Researcher: The target is a bacterial methylated-DNA--protein-cysteine methyltransferase.

Target sequence: MSEPLSFFTIASPIGTLYALTDSQALFYLGYRSDDARHYASRHSLTVKSTESPLTAPLRQELSAYFAGRLRRFTLPLQLLGTPFQLSVWQALSTIPYGRTASYKDIALAVKNPQASRAVGGANHHNPISIIIPCHRVICADGKMGGYGGGLARKEYLLSLEHRLGSS

Starting minibinder: MKKYNVYVSVNKYFDEEKNKLMGKFILPINESLKEAKEFIKEAKSKGYKAFIKGDKIYFIGDFNKILKDLK

Predicted starting complex, target first:
Amino acid sequence: MSEPLSFFTIASPIGTLYALTDSQALFYLGYRSDDARHYASRHSLTVKSTESPLTAPLRQELSAYFAGRLRRFTLPLQLLGTPFQLSVWQALSTIPYGRTASYKDIALAVKNPQASRAVGGANHHNPISIIIPCHRVICADGKMGGYGGGLARKEYLLSLEHRLGSS
Amino acid sequence: MKKYNVYVSVNKYFDEEKNKLMGKFILPINESLKEAKEFIKEAKSKGYKAFIKGDKIYFIGDFNKILKDLK
């Protein structure tokens, strides 16, 4: 039987973040309470508390990230998906802080060059916003593309990571 | 049909001592228990920690290598 989850919120410059964790790993990070509840329901995950041993470390890392002091998150992740989704999310995780990749770049990285649309789909279903950096994927022509949290949040995250004036 | 359309659960974490990205993958048993045990034997020959618990197969090892093998 899987461990019951904790559901809690985190204040951020881009609004309230909604997190699901157990005692060992982060399951979900997103921008809407309803989406977090749906994720738990869809995966038959029981929520029984509002705090876990990961609550403080997650807040601390996100605070440091938004302050521009953190480039790599260290919390373990508990991921639920198909092998294709997992391969896309892992390819996203290799895009360096402050850099971007195209949908085509990710399709090539997962060794399926015809899969740009499917990469977009897996991007949309990213369960752990910010930490799995789907905001770092843009169109080859430099246009933003979509983002599950809205383009304003995507622009904020990209701008934060570029730190105007970095080389 | 690839077995990669099967929904899996994975704990992804970095092992500091091994300097390696690790994964604990949990897969359903799709076929007979005998076939699952044969699959486990093959996984062990590749160096993965693997076992059956309940109705699930567990693989623990290098995250990227296991993910590649499941694709």

Modeller: All structures and binding outcomes here are computed predictions, with no measurements behind them.

Researcher: The binder's Val10 pairs its backbone with target Leu79, hydrogen-bonds to Gln78 and rests against Leu79 and Leu86. Is binding worse or better with V10I?

Modeller: Far worse, by prediction. No reliable bound arrangement emerges. Isoleucine is also hydrophobic but a carbon larger, so space beside those leucines may be tight.

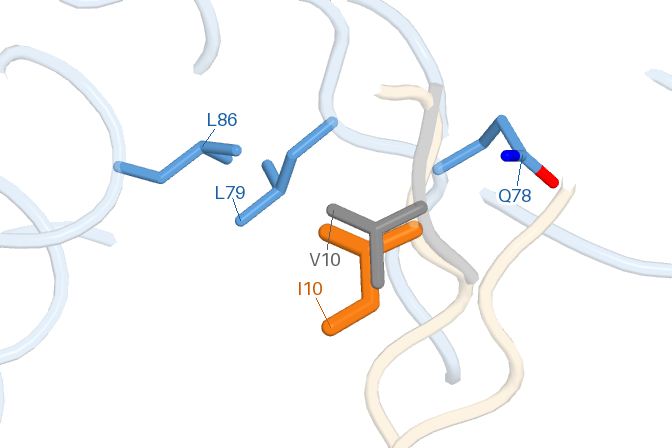
V10I near target Gln78, Leu79 and Leu86, with the old side chain gray, the new one orange and target residues blue. The close-ups each come from a single predicted structure, whose polar contacts are dashed; the text counts only contacts that most of the models share.

Researcher: Is V10K with E16M an upgrade? It changes that same valine and binder Glu16, a loop residue without lasting target contact.

Modeller: No, it's a large predicted downgrade, with the binder's placement uncertain. Burying a charge against leucines is plausibly costly, though the mutations' effects can't be separated.

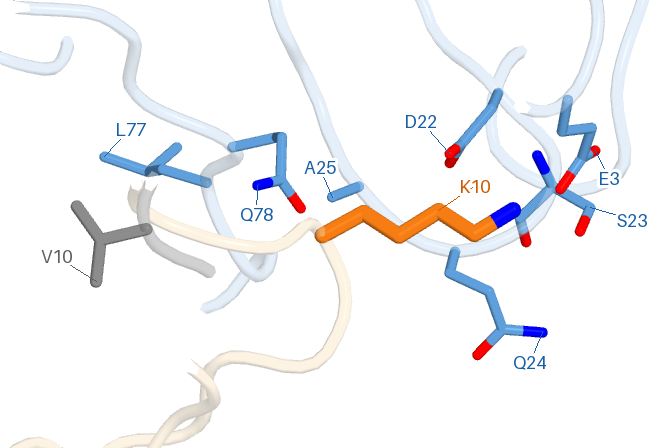
V10K overlaid on the earlier pose, near target Asp22, Leu77 and Gln78.

Researcher: Leu67, in a binder helix, nestles against target Pro83, Leu86 and Ser87. Is L67I predicted to strengthen or weaken binding?

Modeller: To weaken it greatly, leaving no dependable complex. Isoleucine branches closer to the backbone, which may spoil the fit against the target helix.

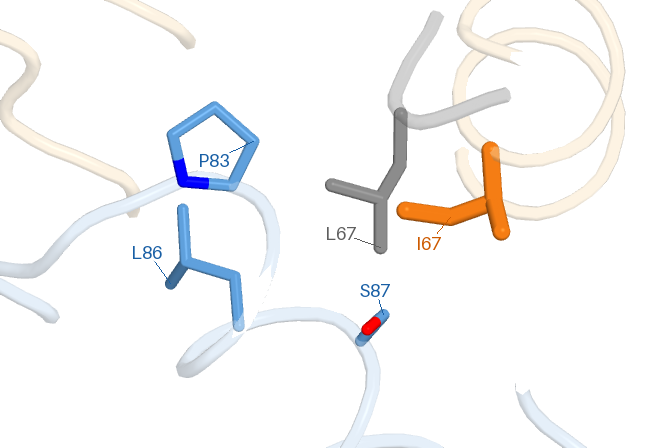
L67I overlaid on the earlier pose, with target Pro83, Leu86 and Ser87.

Researcher: Binder Val6 grazes target Gly81, Thr82 and Pro83, while binder Phe63 lies against target Gln90. Tell me plainly whether V6L with F63R helps or harms.

Modeller: It harms predicted binding severely, and the new contacts are unresolved. Trading an aromatic face for a flexible, charged chain could cost packing, but this pair alone can't assign blame.

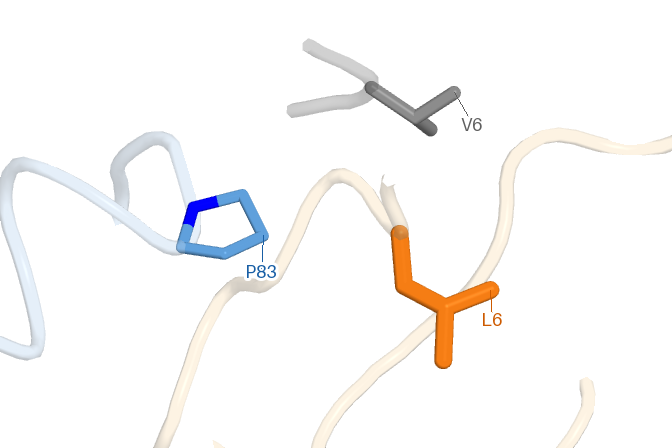
V6L overlaid on the earlier pose, beside target Pro83.

Researcher: Binder Lys12 pairs its backbone with target Leu77 and hydrogen-bonds to Gln90. Would K12L be preferred over the best design so far?

Modeller: No, the starting design is predicted to bind better. The mutant has no convincing placement, perhaps because leucine's side chain cannot hydrogen-bond to Gln90.

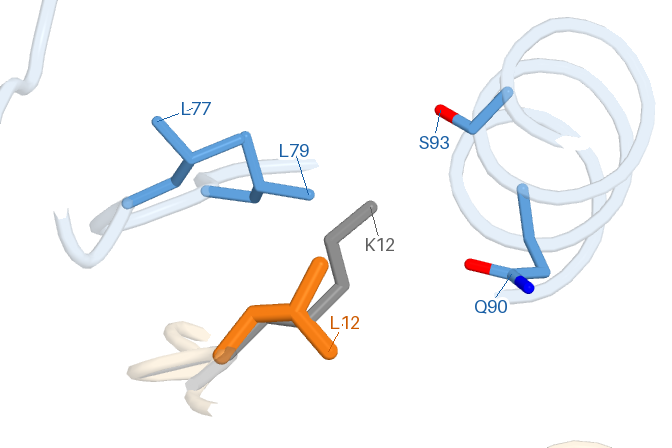
K12L with target Leu77, Leu79, Gln90 and Ser93.

Researcher: What does K12W, replacing that same partner of Gln90, do to affinity?

Modeller: It lowers predicted affinity, again without a clear binding mode. A rigid ring probably can't reproduce the reach of lysine's flexible, charged tip.

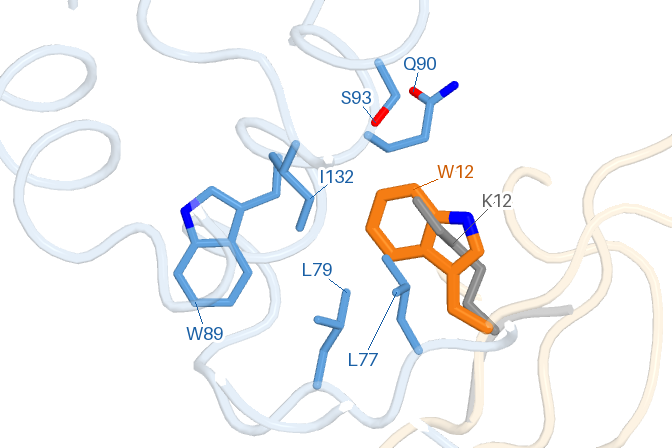
K12W near target Leu77, Trp89, Gln90 and Ser93.

Researcher: Tyr7, in a binder loop, leans on target His43, Leu80, Gly81 and Thr82. Is binding worse or better with Y7E?

Modeller: Far better in the prediction, making this the best design so far. Glu7 hydrogen-bonds to His43 and still lies against Leu80 and Gly81. A slender, acidic side chain may suit the histidine's surroundings better than a bulky ring.

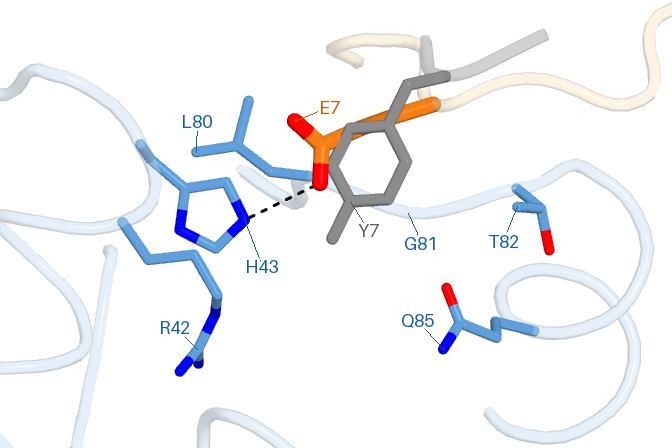
Y7E with target Arg42, His43, Leu80 and Gly81.

Researcher: Is E7I with V8L an upgrade on that design? Glu7 bonds to target His43, and binder Val8 pairs its backbone with target Gly81.

Modeller: No, it's a steep computed downgrade, with no trustworthy complex. Isoleucine's side chain cannot hydrogen-bond, and leucine might disturb the strand pairing; either could contribute.

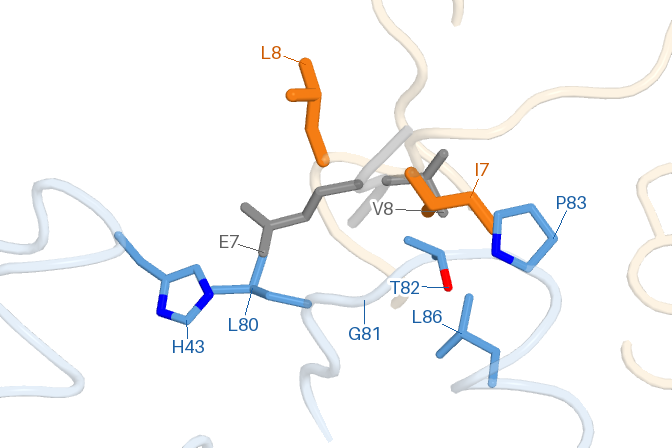
E7I and V8L overlaid on the earlier pose, near target His43, Gly81 and Leu86.

Researcher: Is L67T predicted to strengthen or weaken binding, given the leucine's contacts with target Pro83, Leu86 and Ser87?

Modeller: To weaken it sharply, leaving the binder's position in doubt. Threonine is smaller, polar and branched like isoleucine. Both results suggest that this patch favors leucine's shape.

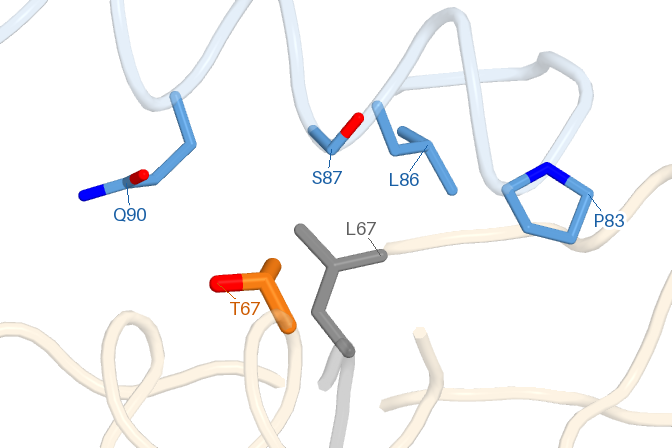
L67T with target Pro83, Leu86, Ser87 and Gln90.

Researcher: Does E7Y with K12T help or harm? It replaces the binder's hydrogen-bond partners for target His43 and Gln90.

Modeller: It greatly harms modelled binding, and no arrangement is credible. Undoing the favorable glutamate probably contributes, and threonine may be too short to reach Gln90.

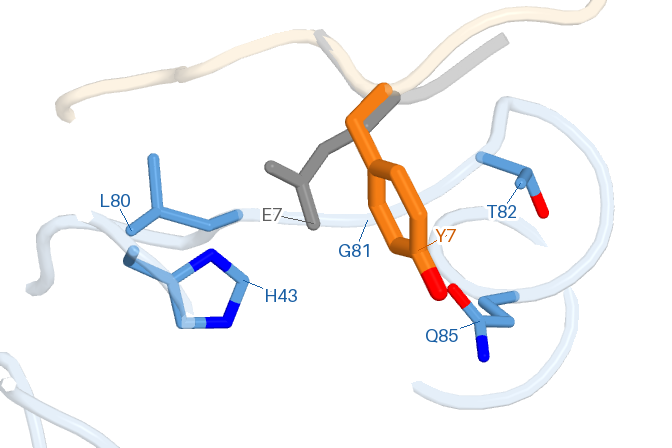
E7Y with target His43, Leu80, Gly81 and Thr82.

Researcher: Binder Asn5 only brushes target Thr82, while Glu7 bonds to target His43. Would N5Y with E7Y be preferred?

Modeller: No, the best design so far is expected to bind far better. Tyr5 skims target Pro83, and binder Leu70 loses its packing there. Tyr7 contacts His43, Leu80 and Gly81, hydrogen-bonding to His43 and the Leu80 backbone. A bond to His43 is thus apparently insufficient; glutamate's charge or shape may matter, though N5Y clouds the comparison.

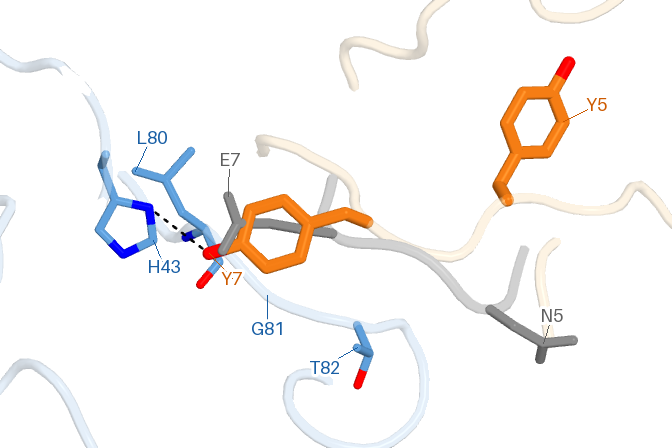
E7Y and N5Y with target His43, Leu80, Gly81 and Thr82.

Researcher: Asn64, on the binder helix, scarcely reaches target Gln90. Tell me what N64H does to affinity.

Modeller: It lowers computed affinity substantially. His64 does settle against Gln90, so the contacts don't explain the loss.

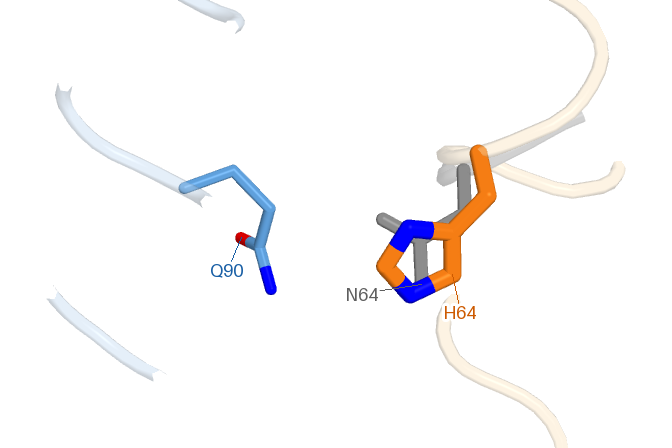
N64H beside target Gln90.

Researcher: Is binding worse or better with E7D and K12E, again changing the partners of target His43 and Gln90?

Modeller: Much worse, as modelled, with no settled placement. Aspartate keeps the charge at position 7 but shortens the reach, while glutamate reverses the charge at 12. Either might be responsible.

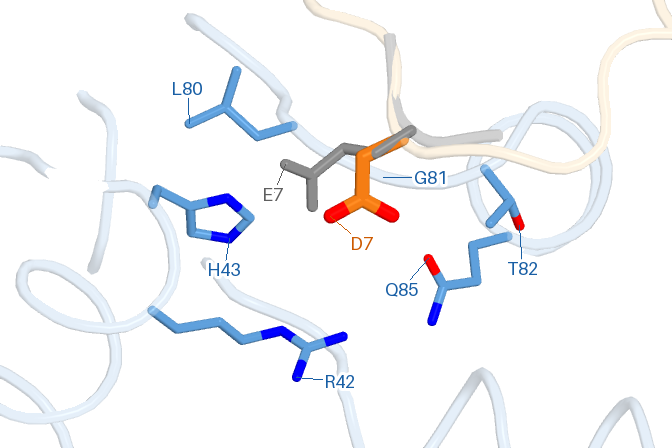
E7D near target Arg42, His43 and Leu80.

Researcher: Is V6L alone an upgrade? The binder's valine makes only glancing contact with target Gly81, Thr82 and Pro83.

Modeller: Yes, it's a predicted upgrade, and it is carried forward with Glu7. Leu6 touches the same residues just as lightly, so the contacts offer no explanation. The result does point to F63R as the likely problem in the earlier pair, although that mutant still had Tyr7.

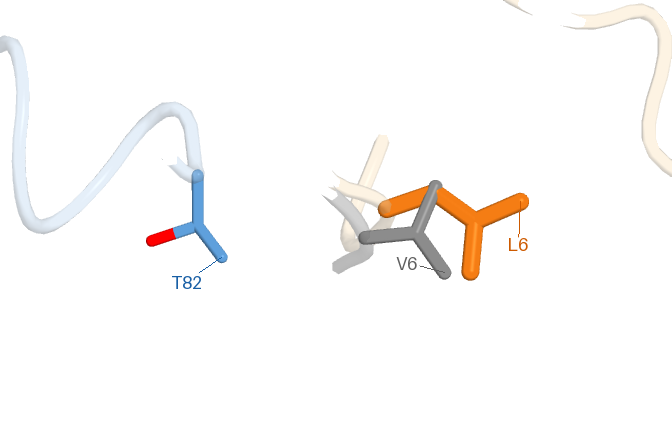
V6L beside target Thr82.

Researcher: Binder Asn11 hydrogen-bonds to target Gln78. The binder's terminal Lys71 rests on target Ser87 and bonds to the Val110 backbone. Is N11R with K71Q predicted to strengthen or weaken binding?

Modeller: To strengthen it, and both mutations are kept. Arg11 retains the Gln78 bond, adds a salt bridge to target Asp22 and a hydrogen bond to Gln24, and lies along Ala25 and Gln78. Gln71 gives up Val110, meets Pro83 and hydrogen-bonds to Ser87. Arginine's length and charge seem suited to the loop carrying Asp22, but neither mutation can take sole credit.

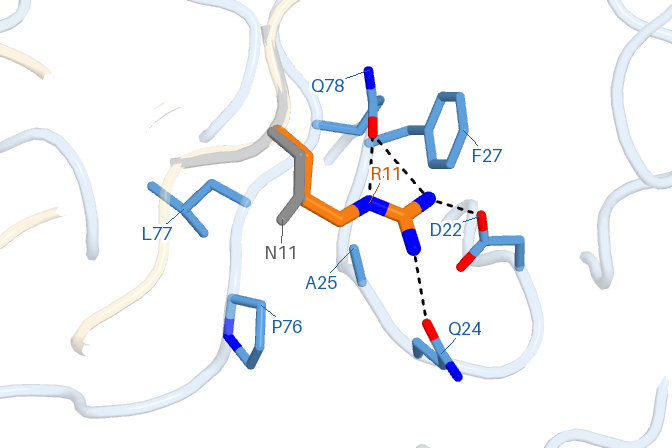
N11R with target Asp22, Gln24, Ala25 and Gln78.

Researcher: Binder Lys18 sits in a loop with no persistent target contact. Does K18E help or harm?

Modeller: Neither, really. Predicted binding is about the same, so Lys18 stays. Glu18 also makes no lasting contact, which probably explains why reversing the charge matters little.

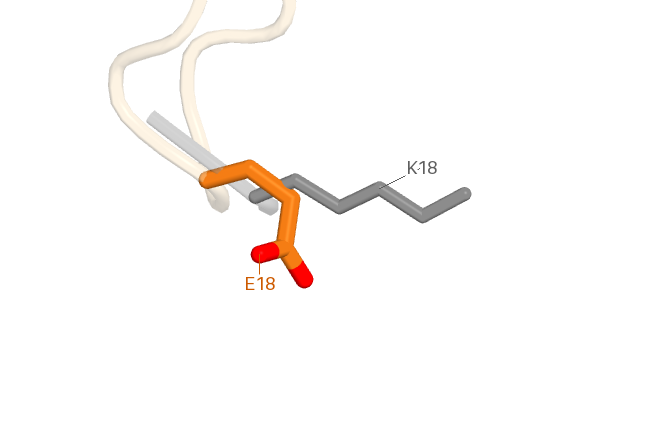
K18E, with no target residue near enough to draw.

Researcher: Which design is best overall?

Modeller: The one carrying V6L, Y7E, N11R and K71Q. Its interface is confidently modelled, and its predicted binding is far better than the starting design's.

Final sequence: MKKYNLEVSVRKYFDEEKNKLMGKFILPINESLKEAKEFIKEAKSKGYKAFIKGDKIYFIGDFNKILKDLQ

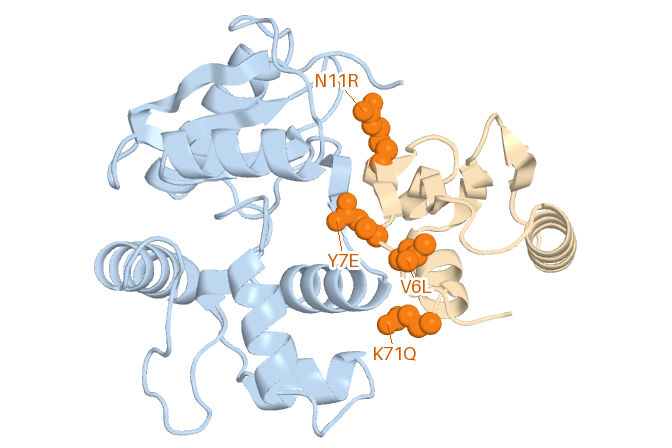
The final complex, with the target pale blue, the binder pale orange and side chains that differ from the start as orange spheres.

Researcher: What does this target want from a binder?

Modeller: The predictions favor a binder strand whose Val8, Val10 and Lys12 pair backbones with target Gly81, Leu79 and Leu77, supported by Ser9 at target Gln78 and Tyr13 at target Pro76. They prefer compact, hydrophobic valine at 10 and lysine at 12, within reach of target Gln90. In the preceding loop, they favor glutamate at 7, facing target His43, and leucine at 6.

Against the target helix, the preferred design keeps Leu67 on Pro83, Leu86 and Ser87, Phe63 on Gln90, and Tyr4 and Leu70 on Pro83. Arg11, reaching target Asp22, and Gln71, bonding to target Ser87, are favored as a pair.

In the binder, the predictions argue against extra bulk or probably charge at 10, hydrophobic replacements at 12, tyrosine at 7, isoleucine or threonine at 67, histidine at 64 and probably arginine at 63.